Student: The target is a putative endonuclease from Burkholderiales.

Target sequence: MPRTPPAPSSTPYWLYLLECEGGVYYVGIAIDVERRFFQHLFGVGAKFTRARPPVRVLAAREYANKGAALRAELQVKSLPRARKLAFFAEAGAVLAE

Starting nanobody: QGQLVESGGGLVQPGGSLRLSCADAGDTSRTVFTAWYRQAPGKERELVARIDSDGSTNYADFVKGRFTISRDNAKSTLYLQMNSLKPEDTAMYYCARIERGRSRRFRRAYWGQGTRVTVSA

Structure prediction before any mutation:
């Protein structure tokens, strides 16, 4: 029997909500949210955040793997701005201070 | 809390110099670094220089030794000495302070409103 492909990563991924200049939101996923925040600050994160610099992470929620985080990311991106933060209010989310 | 006020911008000829100042009235006890960014019309905002809490500095490649970032902790003021200015340096210049959040998991950035630098040929 040929060996099956490697299982999906078991590394936890975080879904995060980033507040950017002008009060606009950016939704992303990362293994390490702090490192990702610095990537956005230094202009190596995303085109969106180079145009509208990051201010702070408003919320983050851990998922068991990348696939789960990606599914959640799609869900949050489809929400109106007013509802994105409410998504993170579920149990287990880390909220901004 | 994170009030940053830039000053020192203006109109200057190519080859000239300006010194930008950033007054930071906020609590600096959680500061990770402070920095100058710039944004030319129609362009993305880009890092110019940063100075870490330990005094270490880092500069964008385009600076090429022409600018110097410094900080006067007694006055809570960040400076950018800009020499050998070129028309390409024309931009709005912003200071920023990045600090540890209370949870220690999240960073927070405070941005000033900017000071305009125009280098006209």
């Amino acid at each position: 029997m040929p060996r099956t492909p490697p299982a999906p990563s078991s590394t936890p991924y975080w879904l995060y909500l980033l507040e950017c200049e002008g009060g606009v939101y950016y939704v992303g996923i990362a293994i390490d949210v702090e490192r990702r925040f610095f990537q956005h600050l230094f202009g190596v994160g995303a085109k969106f955040t180079r145009a509208r610099p990051p201010v702070r992470v408003l919320a983050a929620r851990e998922y068991a793997n990348k696939g789960a985080a990606l599914r959640a990311e799609l869900q949050v991106k489809s929400l109106p701005r007013a509802r994105k933060l409410a998504f993170f209010a579920e149990a287990g989310a880390v909220l901004a201070e | 809390q994170g009030q940053l006020v830039e000053s020192g911008g203006g109109l200057v000829q190519p080859g000239g110099s300006l010194r930008l100042s950033c007054a930071d009235a906020g609590d600096t006890s959680r500061t990770v670094f402070t920095a100058w960014y710039r944004q030319a019309p129609g362009k993305e905002r880009e890092l110019v220089a940063r100075i870490d809490s330990d005094g270490s500095t880092n500069y964008a490649d385009f600076v090429k030794g022409r600018f110097t970032i410094s900080r006067d902790n007694a006055k809570s003021t960040l400076y950018l000495q800009m020499n050998s200015l070129k028309p390409e340096d024309t931009a709005m210049y912003y200071c920023a302070r990045i600090e540890r959040g209370r949870s220690r998991r999240f960073r927070r950035a405070y941005w000033g409103q900017g000071t305009r630098v125009t280098v006209s040929a």

Every structure and outcome here is computed rather than measured.

Does binding get worse or better with p.Ala109Trp, in CDR3, numbering sequentially along the chain?

Tutor: Worse, the prediction says. The binder's Ala109 rests against target Val55, and their backbones share a hydrogen bond. With tryptophan, no reliable binding pose emerges. Where backbones approach so closely, there is probably too little room for a bulky ring.

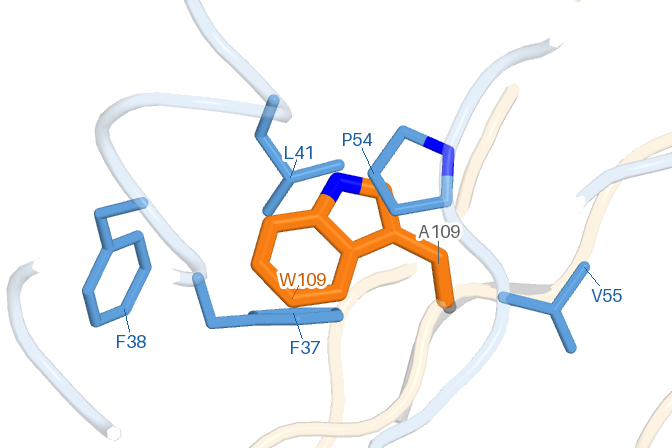
The p.Ala109Trp variant laid onto the earlier pose, old side chain gray and new orange, with target Phe37, Leu41 and Val55 in blue. The close-ups each come from a single predicted structure, whose polar contacts are dashed; the text goes by what most predictions agree on, which may be fewer bonds.

Student: Is p.Ser103Pro, also in CDR3, a gain or a loss?

Tutor: A predicted loss. The binder's Ser103 makes a backbone hydrogen bond to target Glu97, and the variant cannot be placed with confidence. Proline lacks an amide hydrogen and restricts the backbone, either of which could disturb this loop.

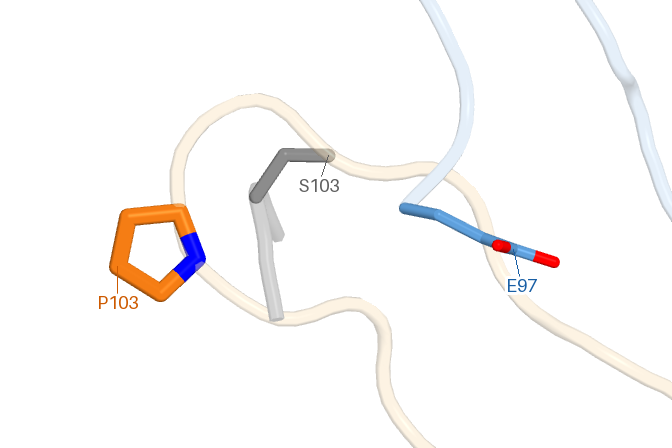
The p.Ser103Pro mutation beside target Glu97.

Student: Claim: p.Phe33Leu + p.Arg105Phe binds better than the incumbent. Agree or disagree?

Tutor: Agree, it is predicted to, and it becomes the incumbent. In CDR1, Leu33 keeps the contact with target Phe42 but gives up Phe38. In CDR3, Phe105 lies against target Trp14 and Val94, as arginine did. An aromatic ring plausibly suits those nonpolar neighbours better than a charge, though neither mutation is tested alone. Binder Arg102 loses its hydrogen bond to target Glu97, and binder Phe106 leaves target Ala60.

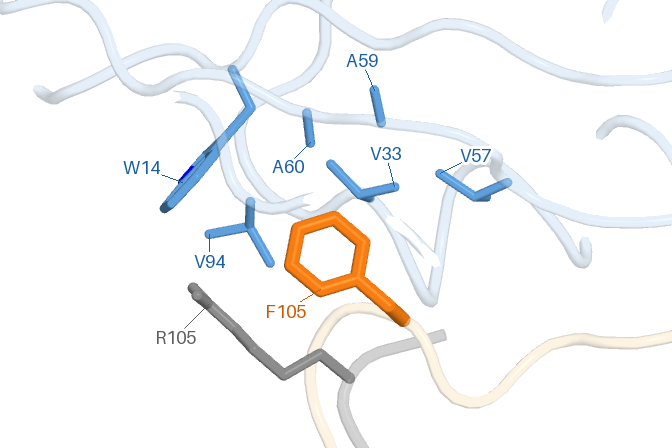
The p.Arg105Phe mutation among target Trp14, Val57 and Val94.

Student: Worse or better with p.Ile98Glu + p.Arg104Asp + p.Phe105Tyr, all in CDR3?

Tutor: Far worse in the prediction, with no dependable pose. The binder's Ile98 sits against target Phe38 and Leu41, Arg104 grazes target Glu34, and Phe105 meets target Trp14 and Val94. One carboxylate on a hydrophobic patch and another near an acid could both be costly, but their effects cannot be separated from the tyrosine's.

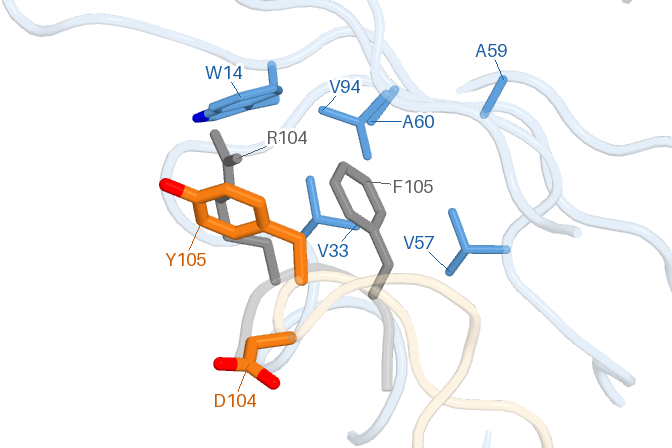
The p.Phe105Tyr and p.Arg104Asp mutations, with target Trp14, Val57 and Val94.

Student: Is p.Arg107Leu, in CDR3, a gain or a loss?

Tutor: A predicted gain, and it is carried forward. Leucine gives up arginine's salt bridge to target Glu34 but still lies against Glu34, Phe37 and Phe38, and adds a backbone hydrogen bond with target Val57. The binder's Arg100 now pairs with Glu34, while framework Tyr37 and Leu47 settle against target Leu41 and Phe42. Leucine probably suits the aromatic helix face, with another residue supplying the charge.

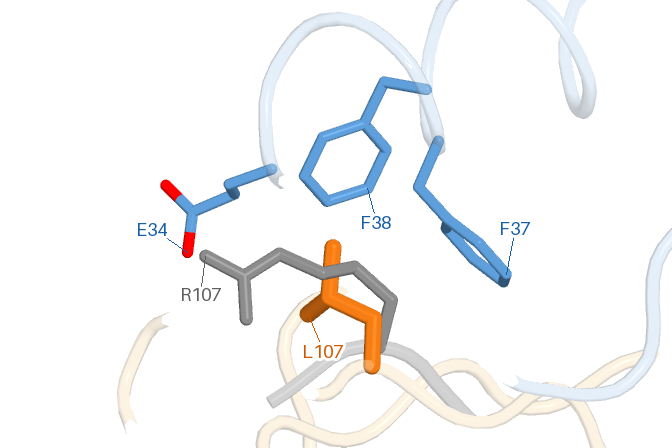
The p.Arg107Leu mutation against target Glu34, Phe37 and Phe38.

Student: Claim: p.Thr34Lys + p.Phe105Leu beats the incumbent. Agree?

Tutor: Disagree; predicted binding is about equal, so the incumbent stays. Position 34, in CDR1, makes no lasting target contact with either side chain. The binder's Leu105 keeps phenylalanine's contacts with target Trp14 and Val33 and also reaches Val94, suggesting that an aliphatic hydrophobe can serve here too.

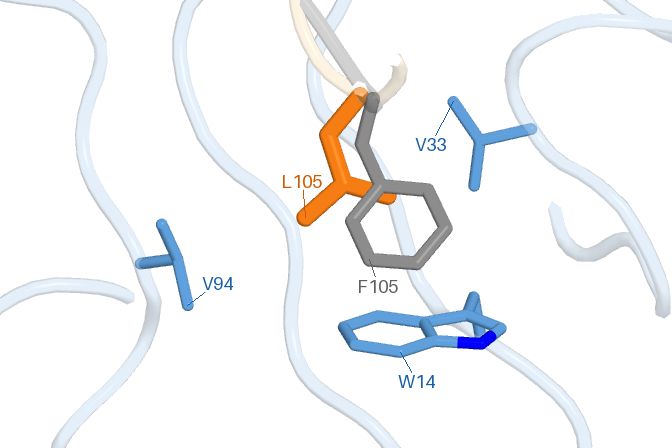
The p.Phe105Leu mutation near target Trp14, Val33 and Val94.

Student: Does p.Val32Ile + p.Leu107Arg make binding worse or better?

Tutor: Worse, as modelled. In CDR1, Ile32 only brushes target Phe38, where valine sat snugly. The restored Arg107 reclaims target Glu34, while the binder's Arg100 loses its salt bridge and the backbone bond to target Val57 disappears. This fits the earlier preference for leucine, although Ile32 may contribute.

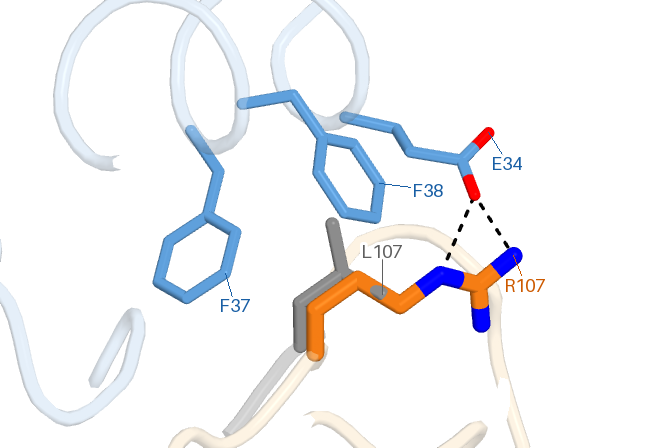
The p.Leu107Arg mutation against target Glu34, Phe37 and Phe38.

Student: Gain or loss for p.Arg50Gln + p.Phe105Leu + p.Phe106Pro?

Tutor: A large predicted loss, with no trustworthy pose. In the incumbent, CDR2 Arg50 leans on target Phe42, Phe105 on target Trp14 and Val33, and Phe106 on target Val57, Val94, Leu95 and Ala96. Leu105 was tolerated before, so suspicion falls on the other two mutations or on the combination.

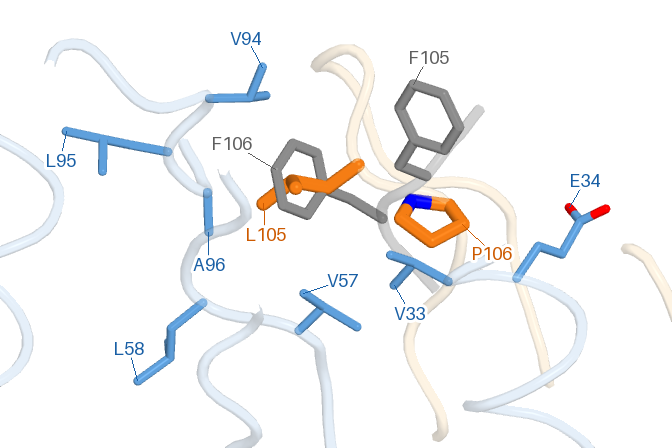
The p.Phe105Leu and p.Phe106Pro mutations, with target Val57, Val94, Leu95 and Ala96.

Student: Claim: p.Arg100Tyr + p.Phe105Asp + p.Ala109Val improves on the incumbent. Agree?

Tutor: Disagree; it is expected to bind worse. Tyr100 trades the salt bridge with target Glu34 for a hydrogen bond and packing. Asp105 leaves target Trp14 and Val33 and scarcely reaches Val94, as one might expect of a charge on a greasy surface. Val109 adds contact with target Phe37 and Leu41, but binder Tyr37 and Trp111 stop packing against Leu41, and Leu107 loses its bond to target Val57. Added bulk may simply displace other contacts.

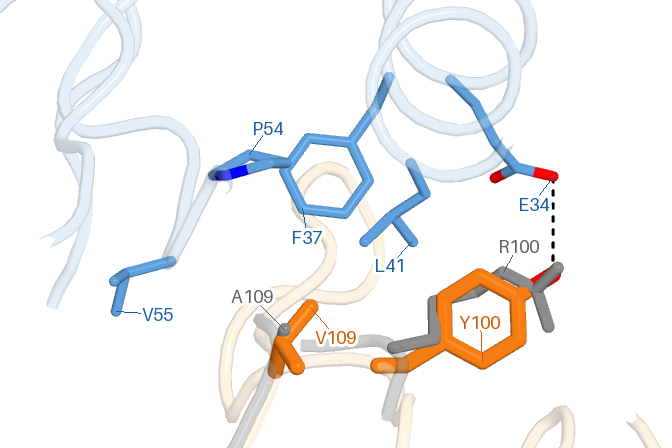
The p.Ala109Val and p.Arg100Tyr mutations, with target Glu34, Phe37, Leu41 and Val55.

Student: Worse or better with p.Leu107Ile?

Tutor: Most likely neither, by the prediction, so leucine stays. Isoleucine covers the same target residues, Glu34, Phe37 and Phe38. The backbone bond to target Val57 goes, as does binder Leu47's contact with target Phe42, so neither appears essential.

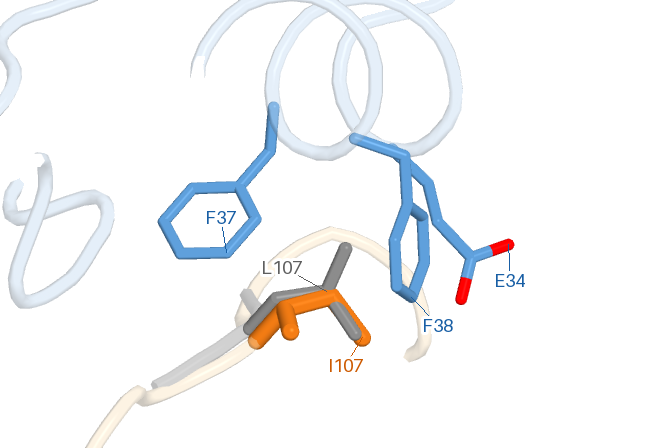
The p.Leu107Ile mutation against target Glu34, Phe37 and Phe38.

Student: Is p.Arg100Asn + p.Ala109Leu a gain or a loss?

Tutor: A large computed loss, and the pose becomes uncertain. Neutral asparagine cannot reproduce Arg100's salt bridge with target Glu34, and leucine adds bulk where Ala109 pairs with the backbone of target Val55. Crowding would echo the tryptophan result, but both mutations may matter.

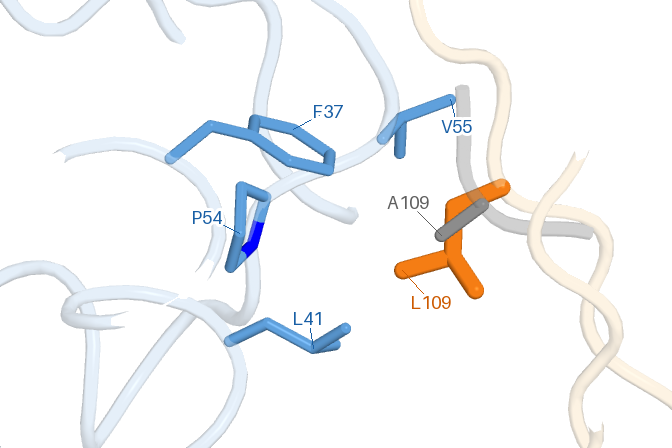
The p.Ala109Leu mutation near target Phe37, Leu41, Pro54 and Val55.

Student: Claim: p.Ser103Tyr + p.Leu107Ile is the better binder. Agree or disagree?

Tutor: Disagree; it is modelled as about equal and is not kept. Ser103 by now only skims target Val94, and tyrosine finds no steady partner. Ile107 retains the contacts with target Glu34, Phe37 and Phe38, this time along with the Val57 backbone bond, so it again stands in for leucine.

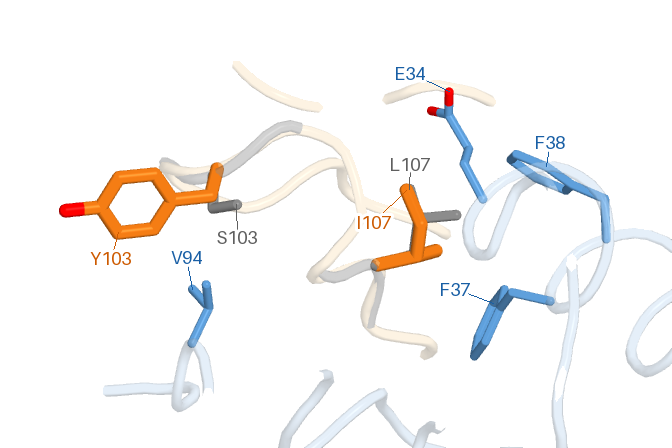
The p.Leu107Ile and p.Ser103Tyr mutations, with target Glu34, Phe37, Phe38 and Val94.

Student: Does binding get worse or better with p.Arg100His + p.Arg108Tyr?

Tutor: Worse, by the prediction. Tyr108, in CDR3, stays against target Arg56 and removes a close pairing of positive charges, which ought to help. But His100 hardly reaches target Glu34, and binder Leu107 loses its backbone bond to target Val57. Losing the Arg100 salt bridge may outweigh any relief.

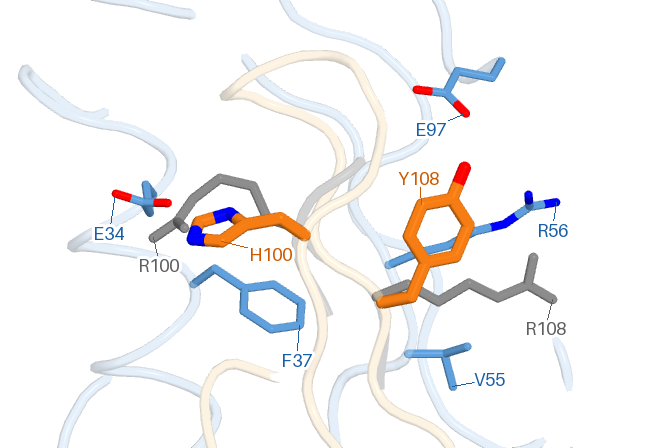
The p.Arg108Tyr and p.Arg100His mutations, with target Glu34, Val55 and Arg56.

Student: Gain or loss for p.Phe105Tyr + p.Phe106Met + p.Arg108Phe?

Tutor: A predicted loss. Tyr105 still meets target Trp14 and Val33, and Phe108 rests on target Arg56 without the charge repulsion. Met106 keeps target Leu95 and Ala96 but lets go of Val57 and Val94. That thinner packing is one possible cause; the new hydroxyl at 105 or the ring at 108 could be another.

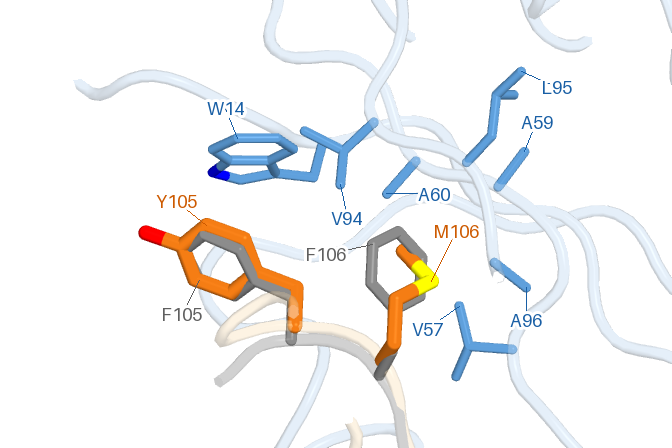
The p.Phe106Met and p.Phe105Tyr mutations, with target Trp14, Val57, Val94, Leu95 and Ala96.

Student: Claim: p.Leu107Lys beats the incumbent. Agree?

Tutor: Disagree; its predicted binding is worse. Lysine touches target Phe37 and Phe38 and forms a salt bridge with Glu34, but binder Arg100 loses its own, and the backbone bond to target Val57 goes. As with arginine, a positive charge here seems only to swap one ion pair for another while matching the aromatic surface less well.

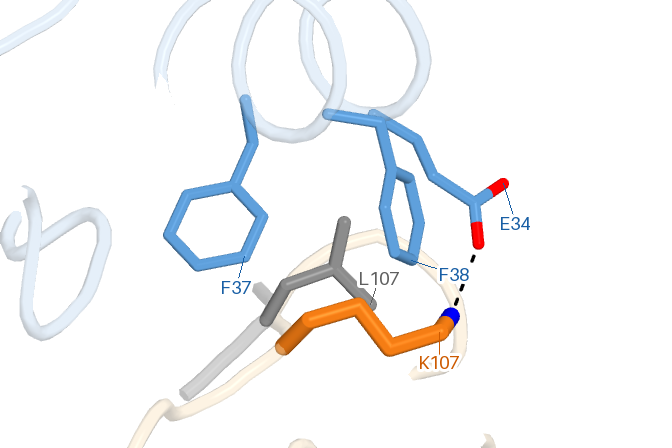
The p.Leu107Lys mutation against target Glu34, Phe37 and Phe38.

Student: Worse or better with p.Val32Ile + p.Arg50Met + p.Arg104Tyr?

Tutor: Far worse, as computed. Like the residues they replace, the binder's Ile32 meets target Phe38, Met50 meets target Phe42, and Tyr104 just grazes target Glu34. Binder Leu33 does lose Phe42, but the contacts do not explain so large a drop.

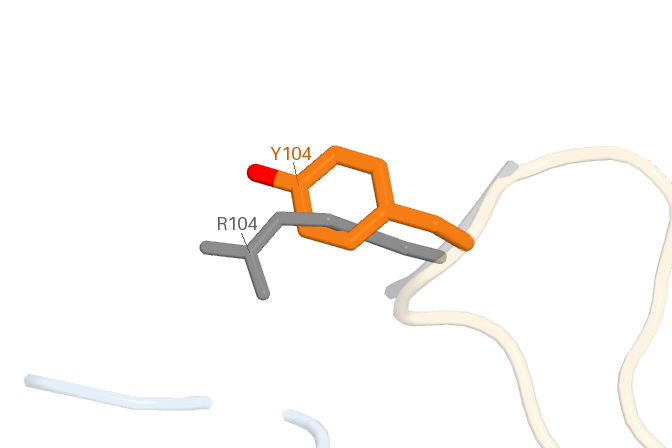
The p.Arg104Tyr mutation, with no target residue close enough to draw.

Student: Is p.Ile98Met + p.Leu107His a gain or a loss?

Tutor: A wash in the prediction, so the incumbent stays. Met98 keeps target Phe38 and Leu41 and adds Phe37. His107 keeps leucine's packing and hydrogen-bonds to target Glu34, but lacks the Val57 backbone bond. The binder also loses Arg100's salt bridge and packing by Tyr37 and Leu47, so gains and losses may cancel.

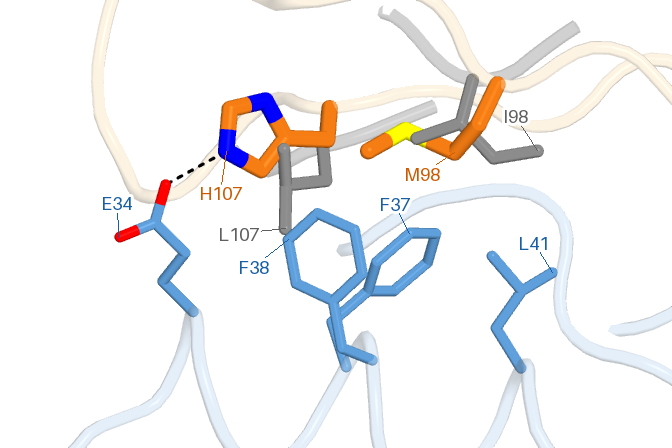
The p.Leu107His and p.Ile98Met mutations, with target Glu34, Phe37, Phe38 and Leu41.

Student: Claim: p.Arg50Lys + p.Phe106Pro + p.Arg108Lys is the better binder. Agree or disagree?

Tutor: Agree, it is predicted to bind far better, and it becomes the incumbent. The binder's Lys50 keeps target Phe42, and Lys108 adds target Val55 while staying near the like-charged Arg56. Pro106 abandons phenylalanine's hydrophobic patch and only brushes target Glu34, but binder Phe105 now reaches target Val57 and Ala59, and Arg104 reaches target Val94. Binder Tyr37, Leu47 and Ile98 lose some packing on the target helix.

Proline may reshape CDR3 so that its neighbours fill the patch. Yet it also appeared in a far worse variant, beside Gln50 and Leu105, so context seems to matter, and no single mutation earns the credit.

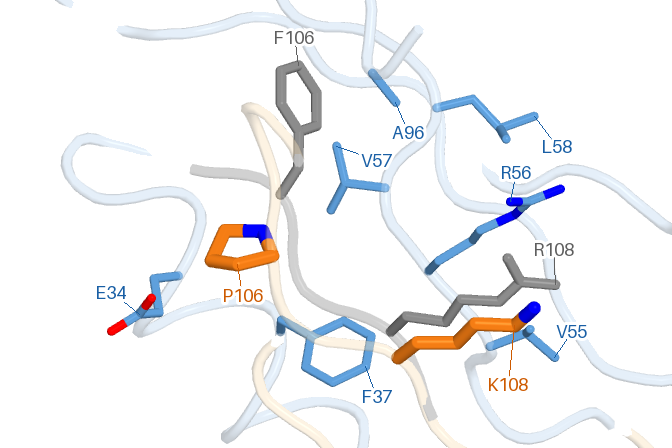
The p.Phe106Pro and p.Arg108Lys mutations, with target Glu34, Val55, Arg56 and Val57.

Student: Worse or better with p.Leu107His + p.Ala109Ile?

Tutor: Far worse, the prediction says. His107 adds a hydrogen bond to target Glu34, and Ile109 keeps its backbone bond while pressing on target Phe37, Leu41, Pro54 and Val55. However, binder Arg45 loses its backbone bond with target Arg50, binder Arg100 loses its salt bridge, and Arg104 shifts from target Val94 to Trp14. Histidine was tolerated in another setting, so bulk at 109 is the likelier cause.

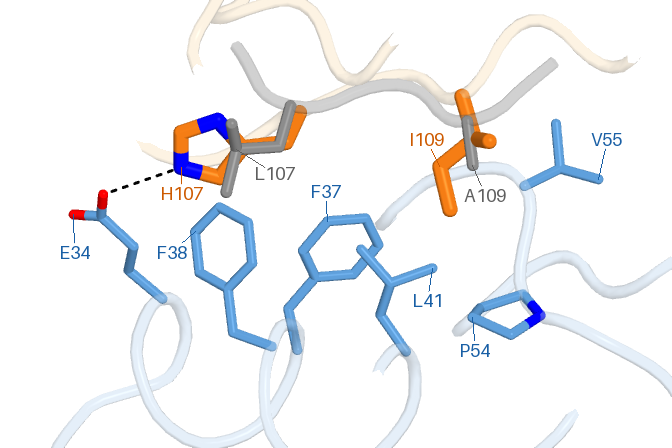
The p.Leu107His and p.Ala109Ile mutations, with target Glu34, Phe37, Leu41 and Val55.

Student: Which design comes out best overall?

Tutor: The one carrying p.Phe33Leu + p.Arg50Lys + p.Arg105Phe + p.Phe106Pro + p.Arg107Leu + p.Arg108Lys. It is predicted to bind far better than the start, with a confidently modelled interface.

Its sequence: QGQLVESGGGLVQPGGSLRLSCADAGDTSRTVLTAWYRQAPGKERELVAKIDSDGSTNYADFVKGRFTISRDNAKSTLYLQMNSLKPEDTAMYYCARIERGRSRFPLKAYWGQGTRVTVSA

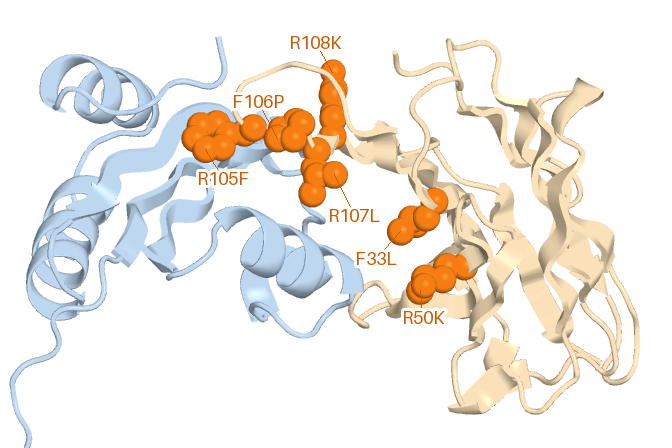
The final complex, target pale blue and binder pale orange, with side chains that differ from the start as orange spheres.

Student: What does this target want from a binder?

Tutor: The predictions favor hydrophobic CDR3 side chains on two surfaces. On the target helix, leucine or isoleucine at binder position 107 covers Phe37 and Phe38, with the binder's Ile98 against target Leu41. On the target patch of Val57, Ala59, Ala60 and Val94 through Ala96, they favor the binder's Phe105, best in the company of Pro106, Lys50 and Lys108.

They also favor a small alanine at 109 for backbone pairing with target Val55, and arginine at 100 to meet target Glu34. The framework contributes too, though these positions were never varied: Glu44 and Arg45 form salt bridges with target Arg50 and Glu21, while Tyr37 and Trp111 hydrogen-bond to the backbones of target Leu41 and Pro54.

They disfavor bulk at 109, arginine or lysine at 107, and proline at 103. On the weaker evidence of combined mutations, they also argue against acidic residues at 98, 104 and 105, and against replacing Arg100.